The starting design was a 123-residue nanobody (VHH) modelled against prolyl aminopeptidase, of which the sequence used here may be a single domain. All structures and binding effects described are model predictions, not experimental findings.

Target: MRELYPPIEPYNQGMLQVSNLHRISYEESGNPEGKPIVVLHGGPGGGSQPFYRQYFNPNQWRIVVFDQRGSGKSTPHAELQENTTWDLVSDIEKLRLHLGIEQWVVFGGSWGSCKTPT

Starting nanobody: EVQLVESGGGLVQPGRSLTLSCAASGFTVSDYIMGWYRQAPGKQRELVAAIRGGTPYYADSVKGRFTISRDNAKNSIYLQMNSLRPEDTALYYCAKLAFDLDPDGLMTLRPYWGQGTQVTVSS

Here is the predicted structure of the unmutated complex.
């Protein structure tokens, strides 16, 4: 396993309305022209953490991190209504389209094994 | 080669119904998340409905009016659209949402689109 890349700050942050009830908080880091990757945080409640930006080479990757529904800076906080696996897939798609991304790597969570990107 | 061919669009009056069809080739529809997206003039493309296995998903704006279905024998999906409204006017796309491992073992979400079929709801 590779050591983490150095800390970086996002170059873009925002909120996206994903349903009548929910808005998600997202950020972009690394290279805006890099290979796009979206990072799914573990566990509900806490949301994303800065170290998620450090898994990937910032010169090669366009790193998108968001707080899943009911977690982190996303609103409403701790809301369980409209918070299903289908809602997660829908939110990932809405964010992708919002950011103008044609395809991207989906990293973390139950979406499969993770490899350190090269 | 993945191909998705939408049909069934047209001009209809508000309150009427329309059924969209999508014939797929180059893959088996039951192996993937399949969906319908739409794009109104000047707006971003949005997910309208999706199906995985026997479980459907619907956007808030169409719940109770639209029904997605799949016919595995015809390798096709459908969108039954009831109680159509002028705001449903859009180019409707059939989509395959592929979650595939790339050669580096990374899970990649790669949507595949058809050319779309126009639905216009106007009096």

Residues are numbered sequentially along each chain, not by an antibody scheme. The nanobody's CDR3 lay along a target strand, with Met107 and Leu109 forming backbone hydrogen bonds to target Val106 and Trp104. Its Ile33, Ala50, Arg52 and Tyr57 gathered around Trp86 on a target helix. Framework Tyr37 hydrogen-bonded to target Glu93, and CDR3 Asp102 formed a salt bridge with target Lys35.

## Trial 1: Ile33→Thr + Thr55→Ile

Ile33 in CDR1 rested against target Trp86, which Thr55 in CDR2 only grazed. The pair was a large predicted loss for binding. No reliable pose emerged. A smaller, more polar residue at 33 may have covered the tryptophan poorly, but neither mutation was tested alone.

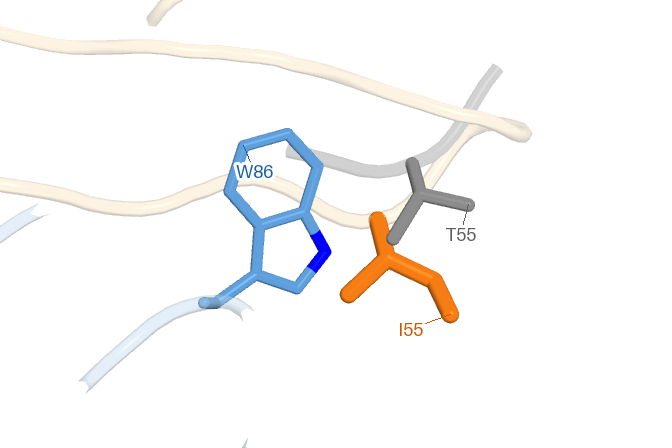
Thr55→Ile beside target Trp86, with the old side chain gray, the new one orange and the target blue. Each close-up shows one of several predicted models, with close polar atoms joined by dashes; the text follows the consensus of the predictions, so the two can differ.

## Trial 2: Asp104→Ala + Leu106→Arg

In CDR3, Asp104 had no steady contact, while Leu106 packed against target Trp61 and Val105. The variant was predicted to be far looser than the running best, still the starting design, and could not be placed with confidence. Arginine plausibly brought charge into a hydrophobic patch, though the alanine may have contributed.

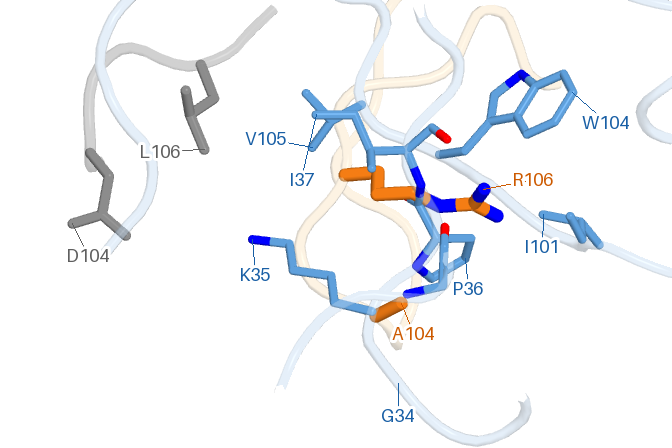
Asp104→Ala + Leu106→Arg laid onto the earlier pose, near target Lys35, Trp104 and Val105.

## Trial 3: Leu106→Gln

This mutation changed only the leucine lying against target Trp61 and Val105. The variant performed far worse than the running best in the model and had no dependable pose. Glutamine is near leucine in size but polar, suggesting that these two strand residues needed a nonpolar partner.

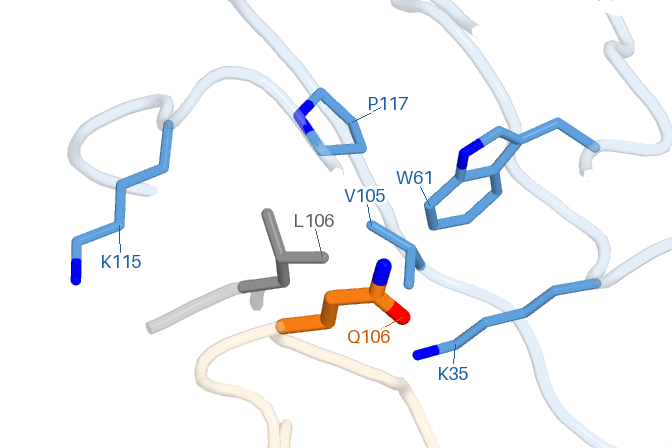
Leu106→Gln laid onto the earlier pose, near target Trp61 and Val105.

## Trial 4: Tyr57→Met + Leu106→Gly

Tyr57 in CDR2 touched target Trp86 and Ser90 and hydrogen-bonded to the serine, while Leu106 covered target Trp61 and Val105. Together the mutations were a large computed loss. The pose was uncertain, but methionine lacks tyrosine's ring and hydroxyl, and glycine has no side chain to pack, so both patches may have suffered.

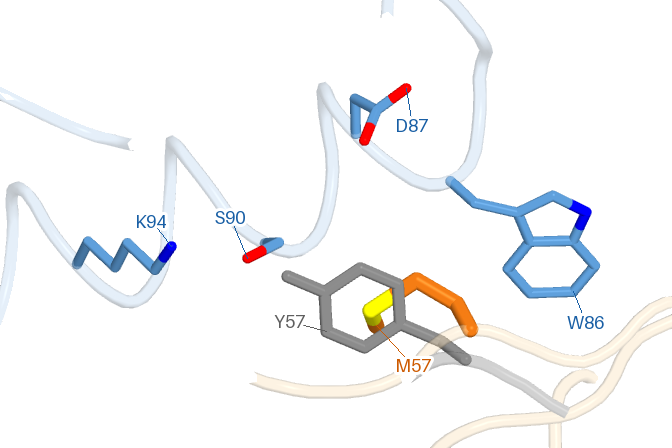
Tyr57→Met near target Trp86 and Ser90.

## Trial 5: Leu106→Asn + Met107→Leu

Leu106 sat on target Trp61 and Val105, and its neighbour Met107 paired with the backbone of target Val106. Predicted binding was much looser than for the running best, with no trustworthy pose. Leucine can make the same backbone bonds as methionine, so the polar asparagine seemed the likelier cause.

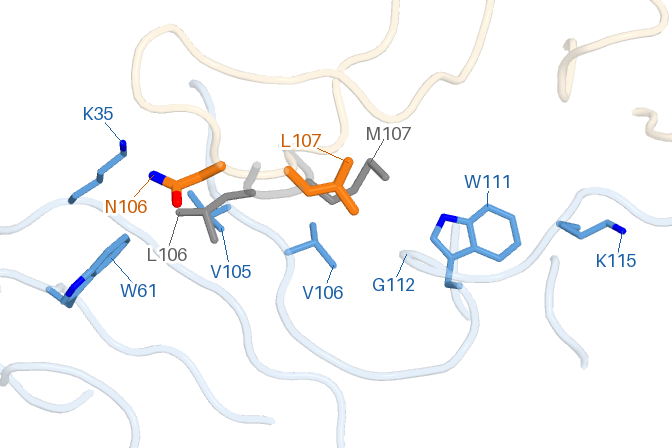
Leu106→Asn + Met107→Leu near target Trp61, Val105, Val106 and Trp111.

## Trial 6: Thr108→Gln

Thr108 in CDR3 only brushed target Trp104 and Val105. Against the target, the modelled variant fared far worse than the running best. It could not be placed reliably, and such light contacts did not explain the drop. Threonine's branched side chain favors extended backbones and may have helped shape this segment.

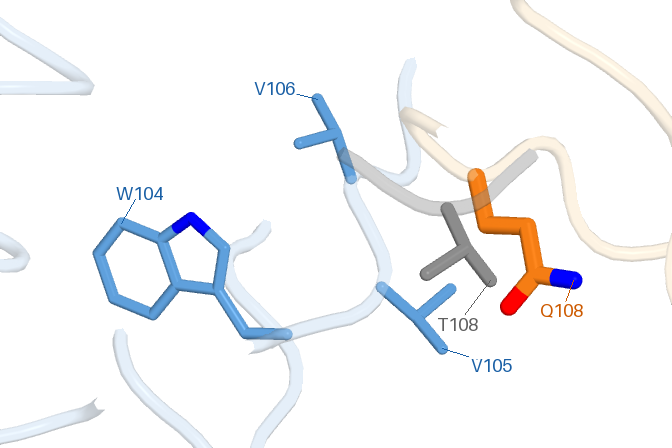
Thr108→Gln beside target Trp104, Val105 and Val106.

## Trial 7: Pro56→Thr

Pro56 in CDR2 made glancing contact with target Trp86. The mutation was a predicted gain for binding and was carried forward. Thr56 itself remained peripheral, but neighbouring Thr55 gained a hydrogen bond to target Trp86, and framework Asp60 settled against target Asn20. Removing proline's backbone constraint probably let the loop adjust.

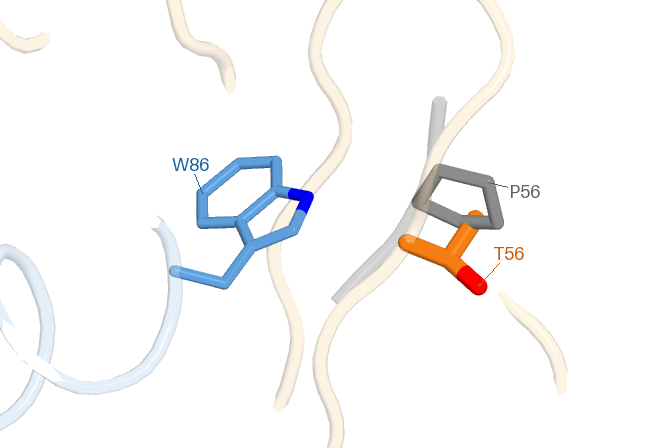
Pro56→Thr beside target Trp86.

## Trial 8: Thr108→Tyr + Leu109→Glu

In the new running best, Thr108 leaned on target Gln103, and Leu109 met target Trp104 through both packing and a backbone hydrogen bond. The model flagged the pair as far looser and gave no convincing pose. Either a bulky ring or a new charge could have disturbed the strand pairing.

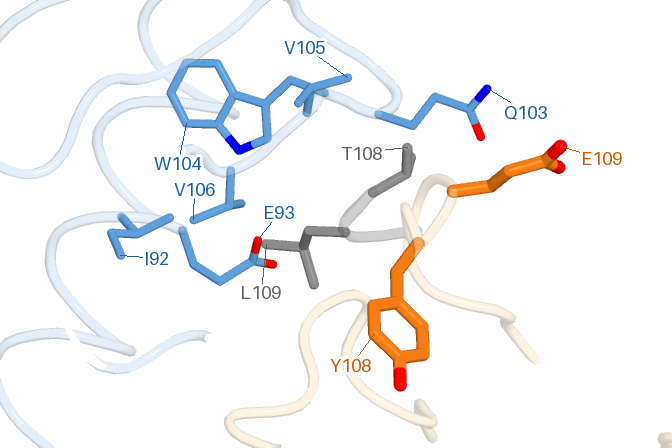
Thr108→Tyr + Leu109→Glu laid onto the earlier pose, near target Glu93, Gln103 and Trp104.

## Trial 9: Leu109→Asp

Here the leucine paired with target Trp104 was changed alone. The variant was predicted to perform far worse than the running best, and its placement was unresolved. Aspartate is short, charged and poorly suited to strands, so it probably compromised both packing and backbone pairing.

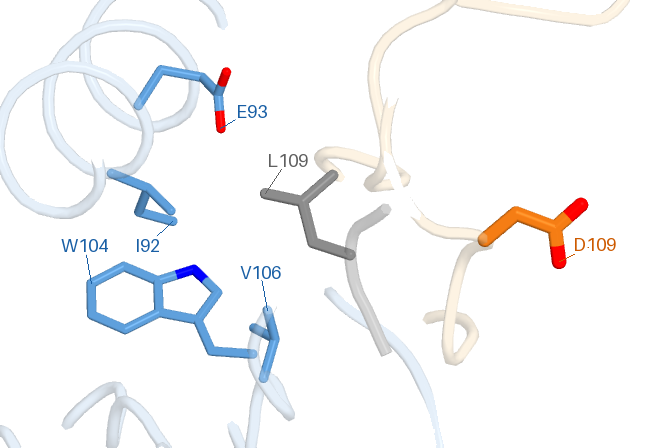
Leu109→Asp laid onto the earlier pose, near target Ile92, Glu93, Trp104 and Val106.

## Trial 10: Asp104→Ala + Arg110→Lys

Asp104 had no stable partner, whereas Arg110 in CDR3 lay against target Gln103 and hydrogen-bonded to it. The pair was a large loss for modelled binding, leaving no credible pose. Lysine keeps the charge but lacks arginine's flat, hydrogen-bonding head. That may have mattered, although an effect of alanine on the loop could not be excluded.

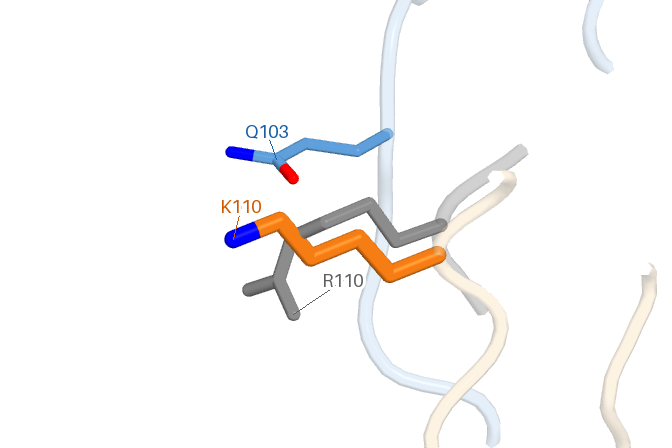
Arg110→Lys beside target Gln103.

## Trial 11: Arg52→Ser + Asp104→Val

Arg52 in CDR2 pressed against target Trp86, and Asp104 made no lasting contact. The variant was expected to bind far more loosely than the running best. No firm pose was available to show why. Serine may have reduced cover over the tryptophan, or valine may have distorted CDR3.

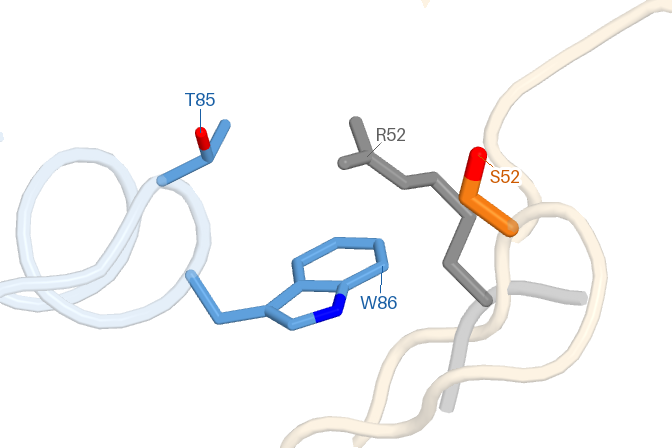
Arg52→Ser near target Thr85 and Trp86.

## Trial 12: Thr55→Ser + Pro111→Thr

Thr55 touched and hydrogen-bonded to target Trp86, while Pro111 in CDR3 rested on target Arg96. In the model, the variant outperformed the running best and replaced it.

Ser55 kept both interactions, and Thr111 hydrogen-bonded to target Glu93 and Arg96. The nanobody's Leu109 shifted its packing from target Trp104 to Ile92, and its Asp60 lost contact with target Asn20. A hydroxyl suits that charged helix face, making Thr111 a plausible contributor, though it was not isolated.

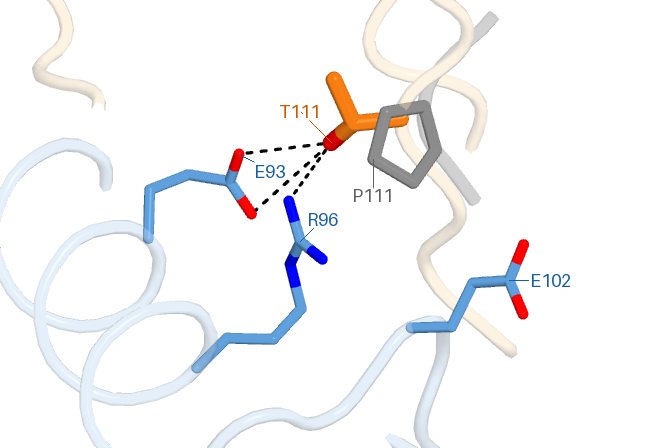
Pro111→Thr near target Glu93, Arg96 and Glu102.

## Trial 13: Asp100→Leu + Arg110→His

Asp100 in CDR3 scarcely reached target Thr118, and Arg110 lay along target Gln103. The pair was a large predicted loss. Leu100 found no steady partner, His110 hydrogen-bonded to target Gln103, and Leu109 lost its packing against target Ile92. An exposed leucine or the loss of a long, positive side chain may have outweighed the new bond.

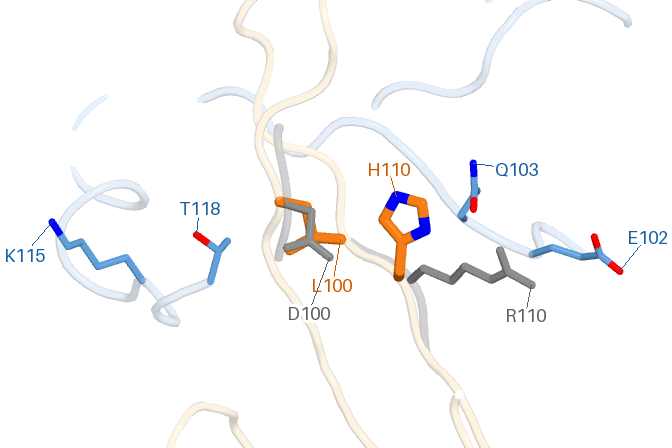
Asp100→Leu + Arg110→His near target Glu102, Gln103 and Thr118.

## Trial 14: Asp104→Gln

Asp104 now lightly touched target Lys35. Its replacement was predicted to be about indistinguishable from the running best and was not kept. Gln104 touched the lysine just as lightly, while the nanobody's Thr108 moved from target Gln103 to Val105. A negative charge at this position therefore appeared dispensable.

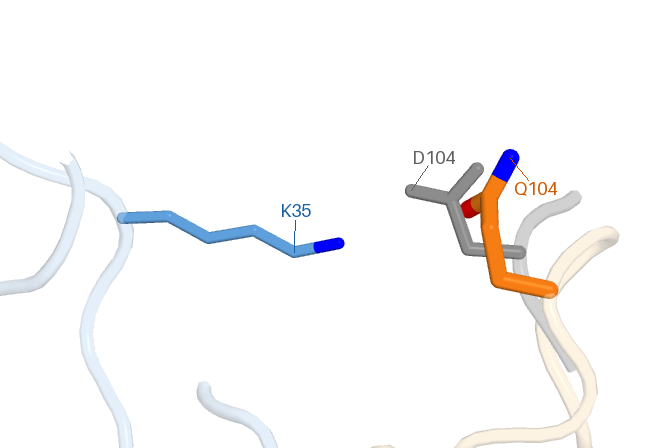
Asp104→Gln beside target Lys35.

## Trial 15: Tyr32→Trp + Leu97→Ile

Tyr32 in CDR1 had no consistent contact, and Leu97 in CDR3 packed against target Glu93. The variant's computed performance exceeded that of the running best, and both mutations were kept.

Trp32 reached target Lys115, whereas Ile97 had no steady contact. The nanobody's Leu109 regained its packing against target Trp104, and its Arg110 formed a salt bridge with target Glu102. The larger ring may have offered the lysine a useful surface, or isoleucine may have repositioned CDR3.

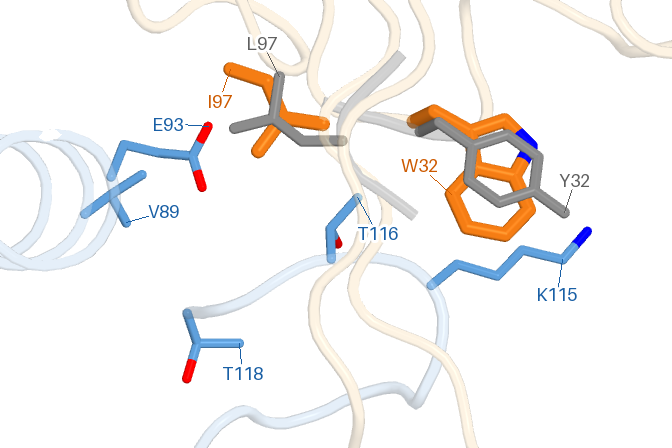
Tyr32→Trp + Leu97→Ile near target Glu93 and Lys115.

## Trial 16: Arg52→Ser

Arg52, still against target Trp86, was this time changed alone. The mutation was a predicted loss for binding. Ser52 also touched the tryptophan, so the contacts did not explain the result, although a shorter side chain would presumably cover less of the ring.

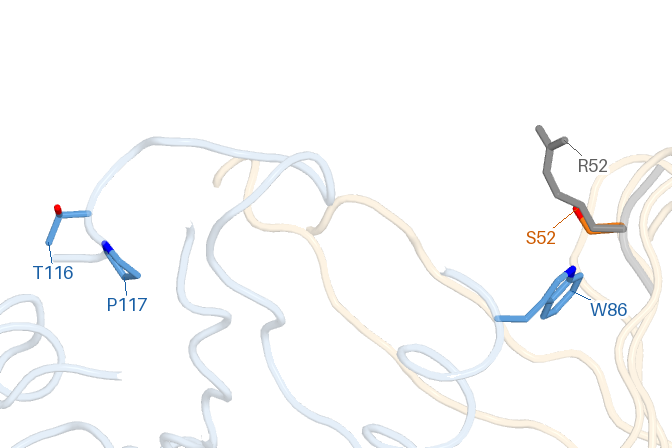
Arg52→Ser near target Trp86, Thr116 and Pro117.

## Trial 17: Asp100→Glu + Met107→Arg

Asp100 had no steady contact, while Met107 bonded to the backbone of target Val106 and packed against target Trp111. Predicted binding was about as tight as for the running best, which stayed unchanged.

Glu100 remained unengaged, and Arg107 kept the backbone bond but lost the packing. The nanobody's Thr108 gained a hydrogen bond to target Gln103 and contact with target Trp104, while its Ser55 stopped packing against target Trp86. These shifts may have cancelled out.

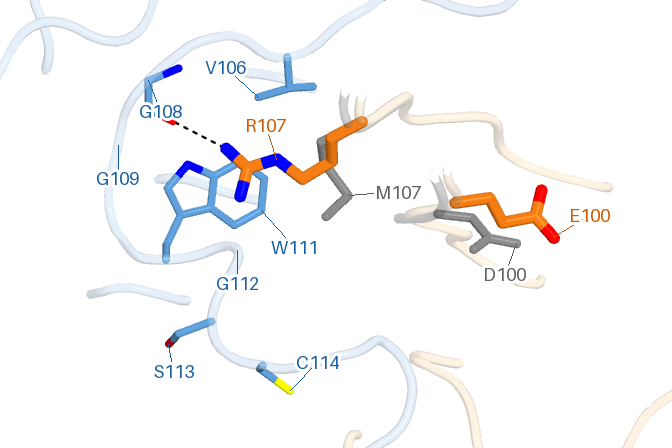
Asp100→Glu + Met107→Arg near target Val106 and Trp111.

## The best design and what the predictions favored

Best design: EVQLVESGGGLVQPGRSLTLSCAASGFTVSDWIMGWYRQAPGKQRELVAAIRGGSTYYADSVKGRFTISRDNAKNSIYLQMNSLRPEDTALYYCAKIAFDLDPDGLMTLRTYWGQGTQVTVSS

This design carried Tyr32→Trp + Thr55→Ser + Pro56→Thr + Leu97→Ile + Pro111→Thr. It was predicted to bind far better than the start, with moderate confidence in the modelled interface.

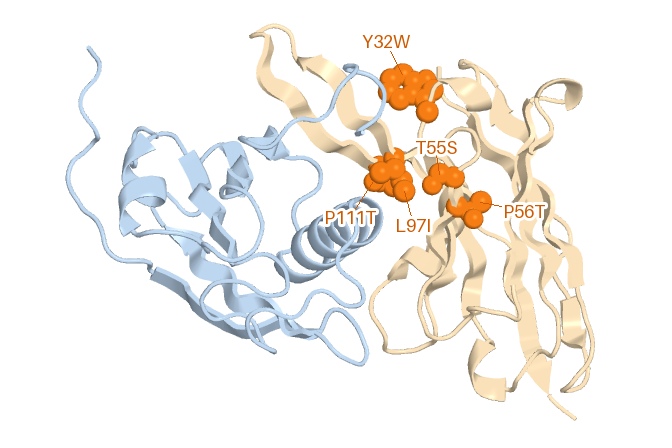
The final complex, with the target pale blue, the nanobody pale orange and side chains that differ from the start as orange spheres.

The predictions favored a CDR3 paired with the target strand through the backbone of nanobody positions 107 and 109, with hydrophobic leucines at 106 and 109 and threonine between them at 108. Around target Trp86, the best design retained Ile33, Ala50, the long Arg52 and the aromatic Tyr57, and threonine was preferred to proline at 56. At the edges, the favored nanobody set Trp32 against target Lys115, Arg110 against target Glu102 and Gln103, and Thr111 against target Glu93 and Arg96, though those positions were only changed in pairs.

The predictions argued against polar or charged residues or glycine at nanobody position 106, acids at 109, glutamine at 108 and serine at 52. Both variants that replaced Arg110 also fared poorly. Glutamine at 104 was tolerated, as was arginine at 107 alongside Glu100, but neither brought a predicted benefit.